The target was a YlbF family regulator, or possibly one domain of it, with this sequence: MLYTEEIFECIEGAEHINMMLKHSSAYHEYRDSYIEIEQNKEVQQLKRDFLKIKIQYEEVQRFGRYHPDYTKIMMETRKRKKAYDMHPLVVLFKQKETQLQQLLDEIITIVAHAISNEAKVERGNPFFVDHVCSSGCGCS

The starting design was a 65-residue minibinder: MSEEEKSGPERLADRFEKQANKILDEFLKAIEKSGSKESRKIRKAFLALAKLRKNIIEDLRKIPQ

Co-folded model of the target and the binder:
Amino acid sequence: MLYTEEIFECIEGAEHINMMLKHSSAYHEYRDSYIEIEQNKEVQQLKRDFLKIKIQYEEVQRFGRYHPDYTKIMMETRKRKKAYDMHPLVVLFKQKETQLQQLLDEIITIVAHAISNEAKVERGNPFFVDHVCSSGCGCS
Amino acid sequence: MSEEEKSGPERLADRFEKQANKILDEFLKAIEKSGSKESRKIRKAFLALAKLRKNIIEDLRKIPQ
Repeated sequence: MLYTEEIFECIEGAEHINMMLKHSSAYHEYRDSYIEIEQNKEVQQLKRDFLKIKIQYEEVQRFGRYHPDYTKIMMETRKRKKAYDMHPLVVLFKQKETQLQQLLDEIITIVAHAISNEAKVERGNPFFVDHVCSSGCGCS
Repeated sequence: MSEEEKSGPERLADRFEKQANKILDEFLKAIEKSGSKESRKIRKAFLALAKLRKNIIEDLRKIPQ
């Protein structure tokens, strides 16, 4: 009776949240932007160019500033990373990633807050009062 | 360097997993401190978060499939 129904309600609620996430614009826009960078030849070439110099960068890091090409390799690495990061499709992807990250953070926050409120109500314990953004969390 | 080798979806899944695991650990501590009747609601919330964690991590790691 009570035990089994509570378990089904929890599973049903989790599935509902997951379905809402998968139907969200943030999720679909992220997925679409990720597919686009993975299939774009120019973006993939920029990524490969960066990975090639990264191998030389790691060699320079092992030998330090006494490596004959230290400055050249360090500057070329920064140049190639910037070229990748500044590509319009990569910029768009990172914007969509931030939006989806924010939605995921909101889901976690809502769940954590609901749990703290349930514990507080049941016990009447001040320890479980909602202090999520009190003096210790950096909210003013 | 391992952060740059991870796909974008993998990074999101890993961050969500870390956040969810911290909350699940808080639930386990609360269950240990509570009596059996009070722990029933806390266990309900634990099961919901565990299911949510599994589903979201799977969906993120399947992108772009």

The site lay across several target helices. It offered nonpolar side chains such as I17, L21, L100, L104, I108 and I115, the aromatic rings of Y27, Y30 and Y34, and charges including K22, R31, E97 and D105. The binder met it with two helices and the loops at its ends. All structures and outcomes below come from computation, with no affinity measured. Each step applied mutations to the baseline, the best design up to that point.

In step 1, L12M + F16H was a large predicted loss for binding. Both positions were in the binder's first helix, where L12 had rested against target Y30, E97, L100 and Q101, and F16 against target L104 and I108. The variant could not be placed reliably. A polar histidine plausibly suited those nonpolar neighbors poorly, although either mutation could have been responsible.

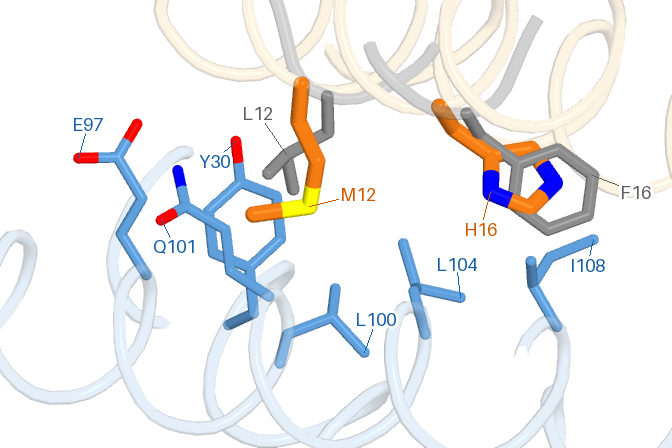
L12M + F16H near target Y30, L100, L104 and I108, with old side chains gray, new ones orange and target residues blue. Each close-up shows one of several predicted models, with close polar atoms joined by dashes; some don't hold up in repeat predictions, and the text doesn't count them.

In step 2, the binder carrying L12I + S34G had a predicted association on par with the baseline, which was retained. Isoleucine kept contact with target Y30, L100 and Q101 and exchanged E97 for L104, apparently filling leucine's nonpolar role. Binder position 34 had no lasting contact in either form.

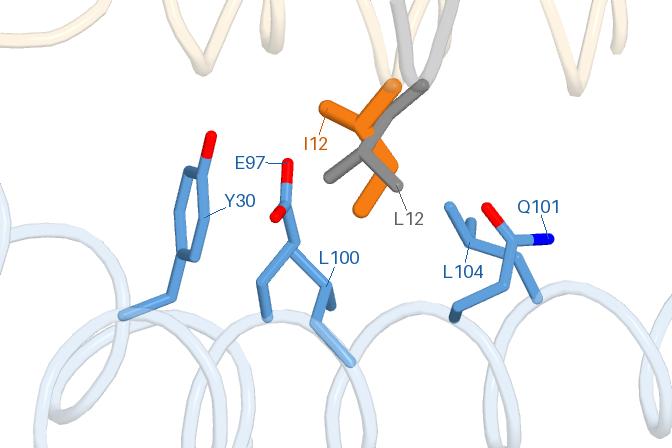
L12I among target Y30, E97, L100, Q101 and L104.

With E4D + L52H, in step 3, the complex was predicted to be far less stable. Binder E4, in the opening loop, had touched target F50 and formed a salt bridge with target K54, while L52, in the second helix, had leaned on target I17. No convincing arrangement emerged. Shortening the acid or putting histidine against a hydrocarbon surface could each have cost something.

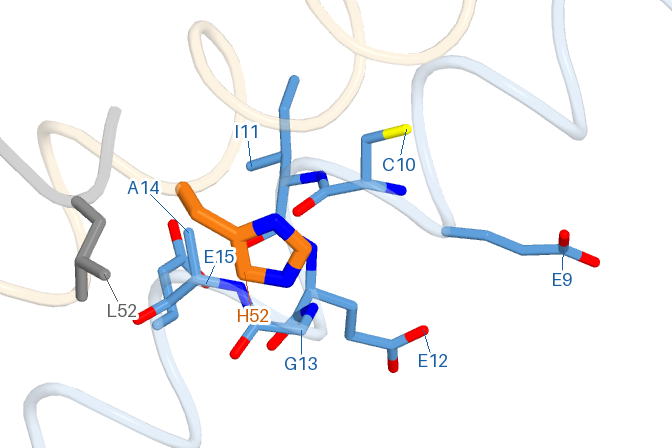
L52H, overlaid on the earlier design's pose, near target C10, I11 and A14.

In step 4, G8A + K44R + D59L was a predicted gain for binding and became the baseline. Binder G8 had made a backbone hydrogen bond to target Y30; alanine, which generally favors helices, instead packed against target Y34 and F93. R44 kept lysine's contact with target C10 and added E6. L59 traded aspartate's hydrogen bonds to target N18 and Y27, and its salt bridge with K22, for packing against target L21, K22 and Y27. Added nonpolar contact may have helped, but no mutation could be credited alone.

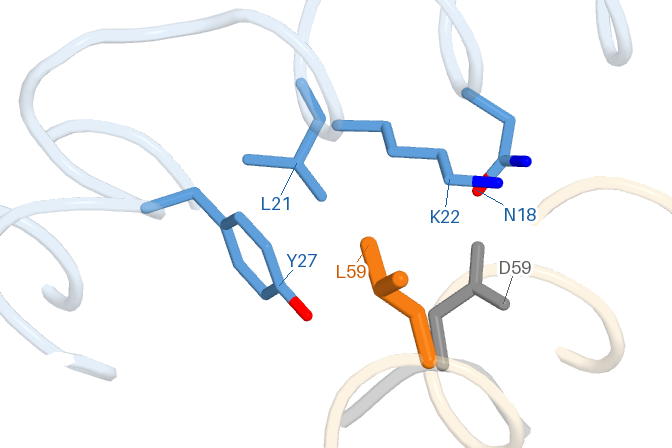
D59L beside target N18, L21, K22 and Y27.

In step 5, association of the F16W + I63V binder was predicted to be disfavored relative to the baseline. Tryptophan kept target L104 and I108 and also reached I107. Valine, in the binder's closing loop, retained isoleucine's partners, target Y27, Y30, R31 and Y34. Binder A8 lost target Y34, but the contacts offered no clear explanation.

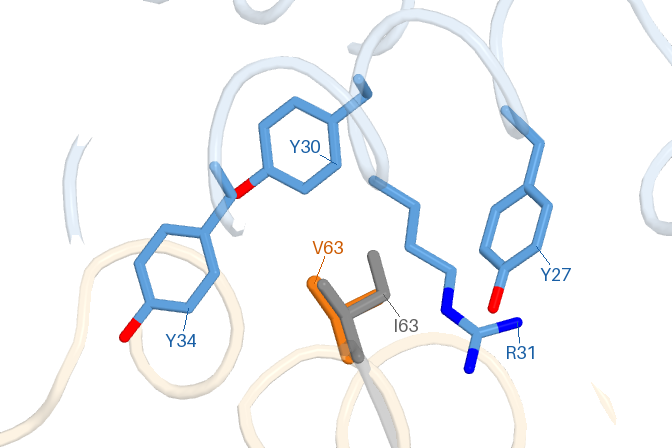
I63V against target Y27, Y30, R31 and Y34.

Once the binder acquired E5K + L12H + A20Y in step 6, the modelled complex was much less stable. H12 hydrogen-bonded to target Q101 but lacked leucine's contacts with target L100 and L104. Y20 reached target V111, where alanine had only grazed I108, and position 5 lost a marginal contact. The binder shifted, and its Q19 lost a hydrogen bond to target D105. The new contacts seemingly could not replace the old fit.

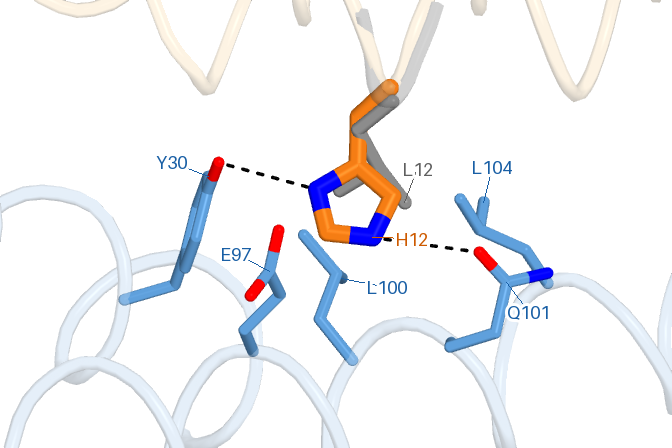
L12H among target Y30, E97, L100, Q101 and L104.

In step 7, L12Y + F27P + L59A was a severe loss for predicted binding, and no dependable placement was found. Tyrosine may have crowded the space beside target Y30, L100 and L104. Proline removed the ring touching target I115 and risked breaking the first helix, while alanine offered less surface to target L21, K22 and Y27.

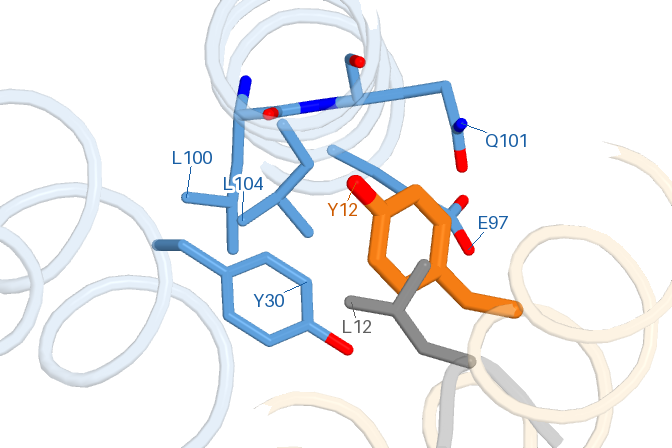
L12Y near target Y30, L100, Q101 and L104.

For I23R + Q65N, in step 8, computed association matched the baseline, so neither mutation was kept. R23, in the first helix, touched target I108 and A112 as isoleucine had, probably using the hydrocarbon part of its side chain. At the binder's tip, N65 only brushed target R31, and losing the backbone hydrogen bond made by Q65 carried no evident cost.

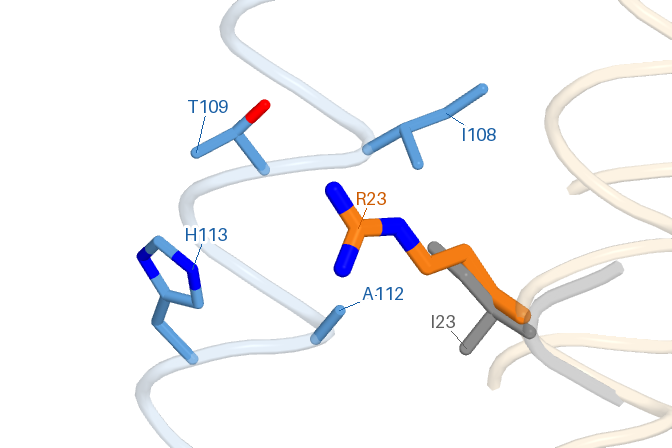
I23R beside target I108 and A112.

With P9D + I63Y, in step 9, the complex was expected to be far less stable. Binder P9 had lain against target Y30 and Y34, and I63 against the same rings plus target Y27 and R31. The variant had no trustworthy bound structure. Adding charge and bulk around one aromatic cluster may have spoiled it from both sides.

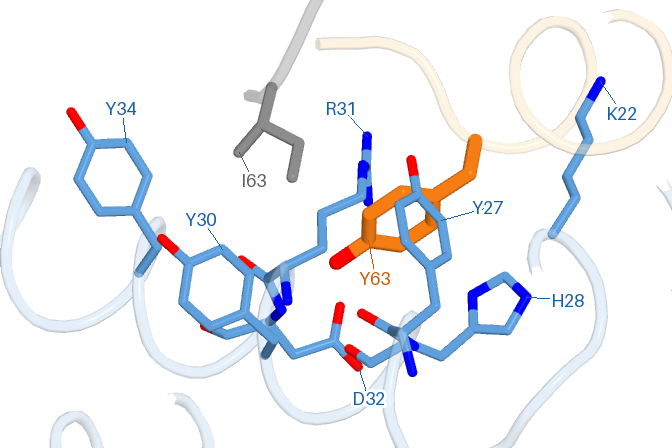
I63Y, overlaid on the earlier design's pose, near target Y27, Y30, R31 and Y34.

In step 10, A8V + K33F + P64E was a large predicted loss for binding, again without a reliable placement. Branched valine may have fitted poorly where alanine met target Y34 and F93. Glutamate replaced a rigid proline that had packed against target Y34 and I35 and made a backbone hydrogen bond to R31. Binder K33 had no steady partner to lose.

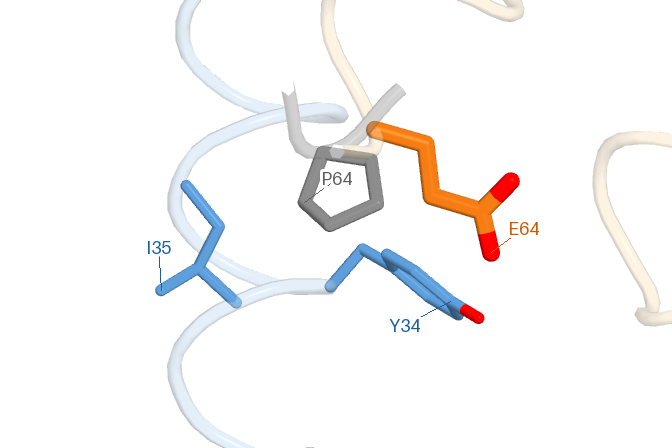
P64E, overlaid on the earlier design's pose, near target Y34 and I35.

In step 11, F27L + R44K + K51S gave a predicted association level with the baseline, which stayed in place. Leucine preserved the contact with target I115. K44 left target E6 and C10 and merely skimmed I11, S51 lost target A14, and the binder shifted. These second-helix contacts therefore looked dispensable, casting doubt on arginine's share in the earlier gain.

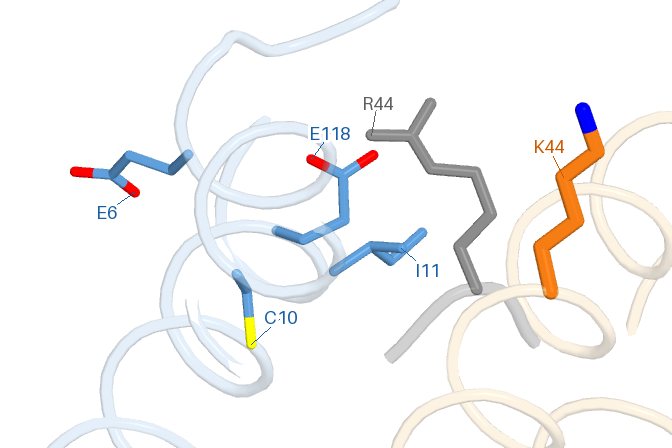
R44K near target E6, C10 and I11.

With E10V + N55D + L59N, in step 12, the modelled complex was about as stable as before, and the baseline stood. Binder position 10 remained without a steady contact, and D55 still touched target N18. N59 lost target L21 but kept K22 and restored hydrogen bonds to target N18 and Y27. Polar bonding could apparently substitute for leucine's packing here.

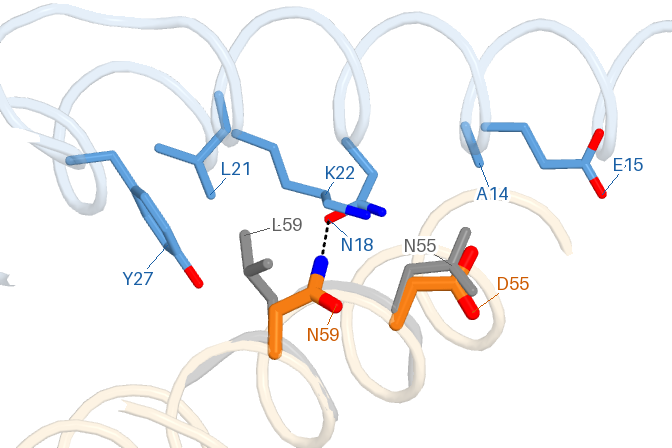
L59N + N55D near target N18, L21, K22 and Y27.

In step 13, F16Q + R44H was a heavy predicted loss for binding. Glutamine kept target L104 and hydrogen-bonded to D105 but gave up I108, while H44 touched target I7 in place of E6 and C10. The binder moved, its F27 leaving target I115 and its I56 leaving target L21. Since position 44 had tolerated change, losing the phenyl ring was the likelier cause.

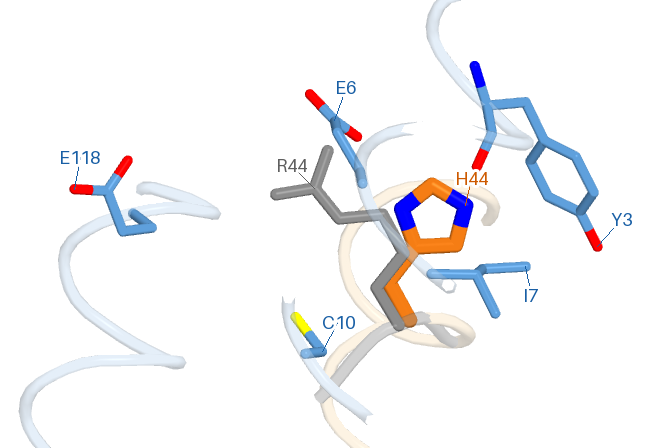
R44H near target E6, I7 and C10.

In step 14, association of the Q19K + R53F binder was predicted to be favored over the baseline, and both mutations were carried forward. K19 replaced a hydrogen bond to target D105 with a salt bridge and packed against target I108. R53 had lacked a steady partner, whereas F53 reached from the second helix to target I108 and V111. Binder L49 also gained target I115, though a few other contacts lapsed. Charge pairing and nonpolar coverage both plausibly contributed.

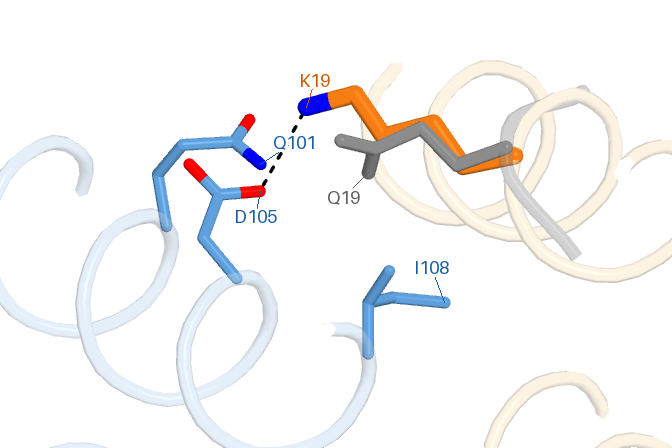
Q19K beside target Q101, D105 and I108.

With F16Y + F53M + I63A, in step 15, the predicted complex was much less stable. Y16 retained phenylalanine's partners and added hydrogen bonds to target D105 and the Q101 backbone. However, M53 lost target V111, and A63 lost target Y34 and held R31 only through a backbone hydrogen bond. The binder shifted, drawing its L12 off target L100 and L104. Reduced packing seemed to outweigh the added bonds.

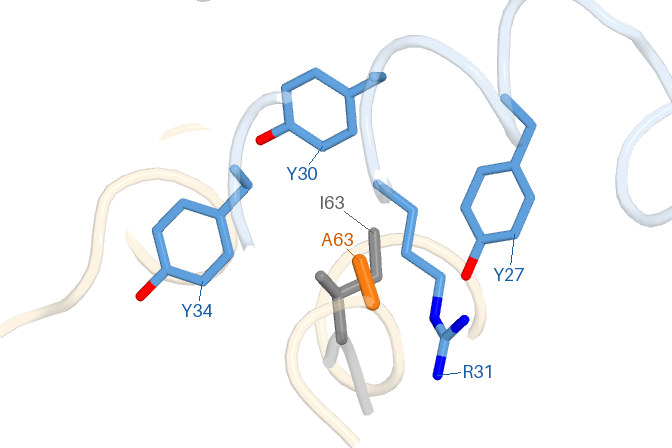
I63A near target Y27, Y30, R31 and Y34.

In step 16, E4M + L49F + L60K was a large predicted loss for binding, with no credible placement. Binder E4 no longer had a steady contact, so suspicion fell on the second helix. Phenylalanine may have overfilled leucine's space between target C10, V111 and I115, and lysine brought charge to a position that had packed against target L104.

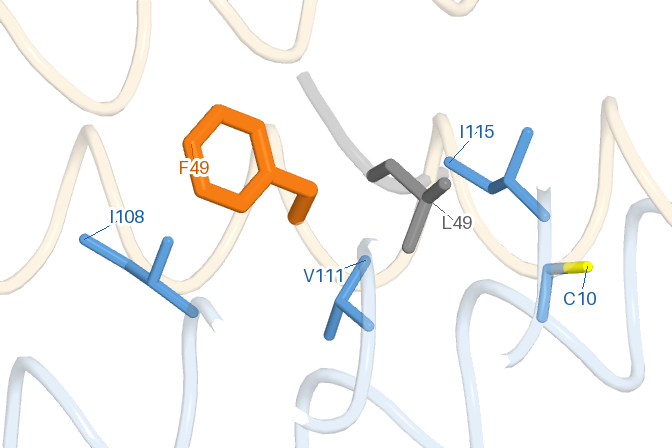
L49F near target C10, I108, V111 and I115.

The best design came from step 14 and carried G8A + Q19K + K44R + R53F + D59L. It was predicted to bind better than the start, with a confidently modelled interface: MSEEEKSAPERLADRFEKKANKILDEFLKAIEKSGSKESRKIRRAFLALAKLFKNIIELLRKIPQ

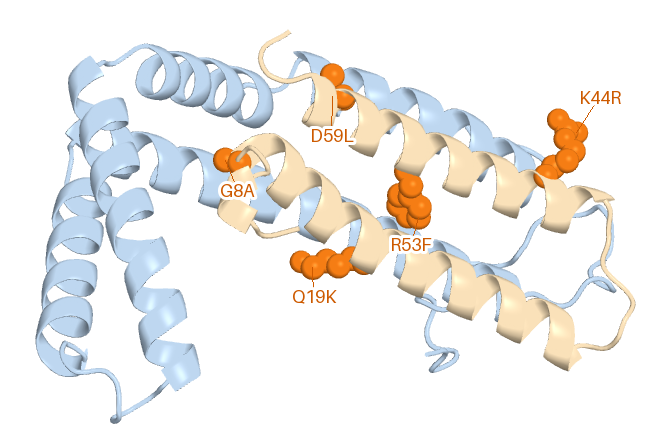
The final complex, with the target pale blue, the binder pale orange and side chains differing from the start as orange spheres.

The predictions favored closely fitted nonpolar side chains on both binder helices. In the first, these were leucine or isoleucine at 12 against target Y30, L100 and L104, phenylalanine at 16 against target L104 and I108, and phenylalanine or leucine at 27 against target I115. In the second, L49, L52, F53, I56 and L60 covered the target's hydrocarbon surface. Binder A8, P9, I63 and P64 gathered around target Y34 and its neighbors, while R15 and K19 paired with target E97 and D105. Binder positions 23, 44, 51 and 65 were more forgiving, and 59 accepted leucine or asparagine.

Because mutations came in groups, the warnings apply most firmly to combinations. The predictions disfavored every variant that replaced binder F16 or I63, as well as those that put rings at 12, polar or charged groups at 9, 52, 60 or 64, extra bulk at 8 or 49, or proline at 27. They favored keeping the nonpolar packing intact and placing complementary charges beside it.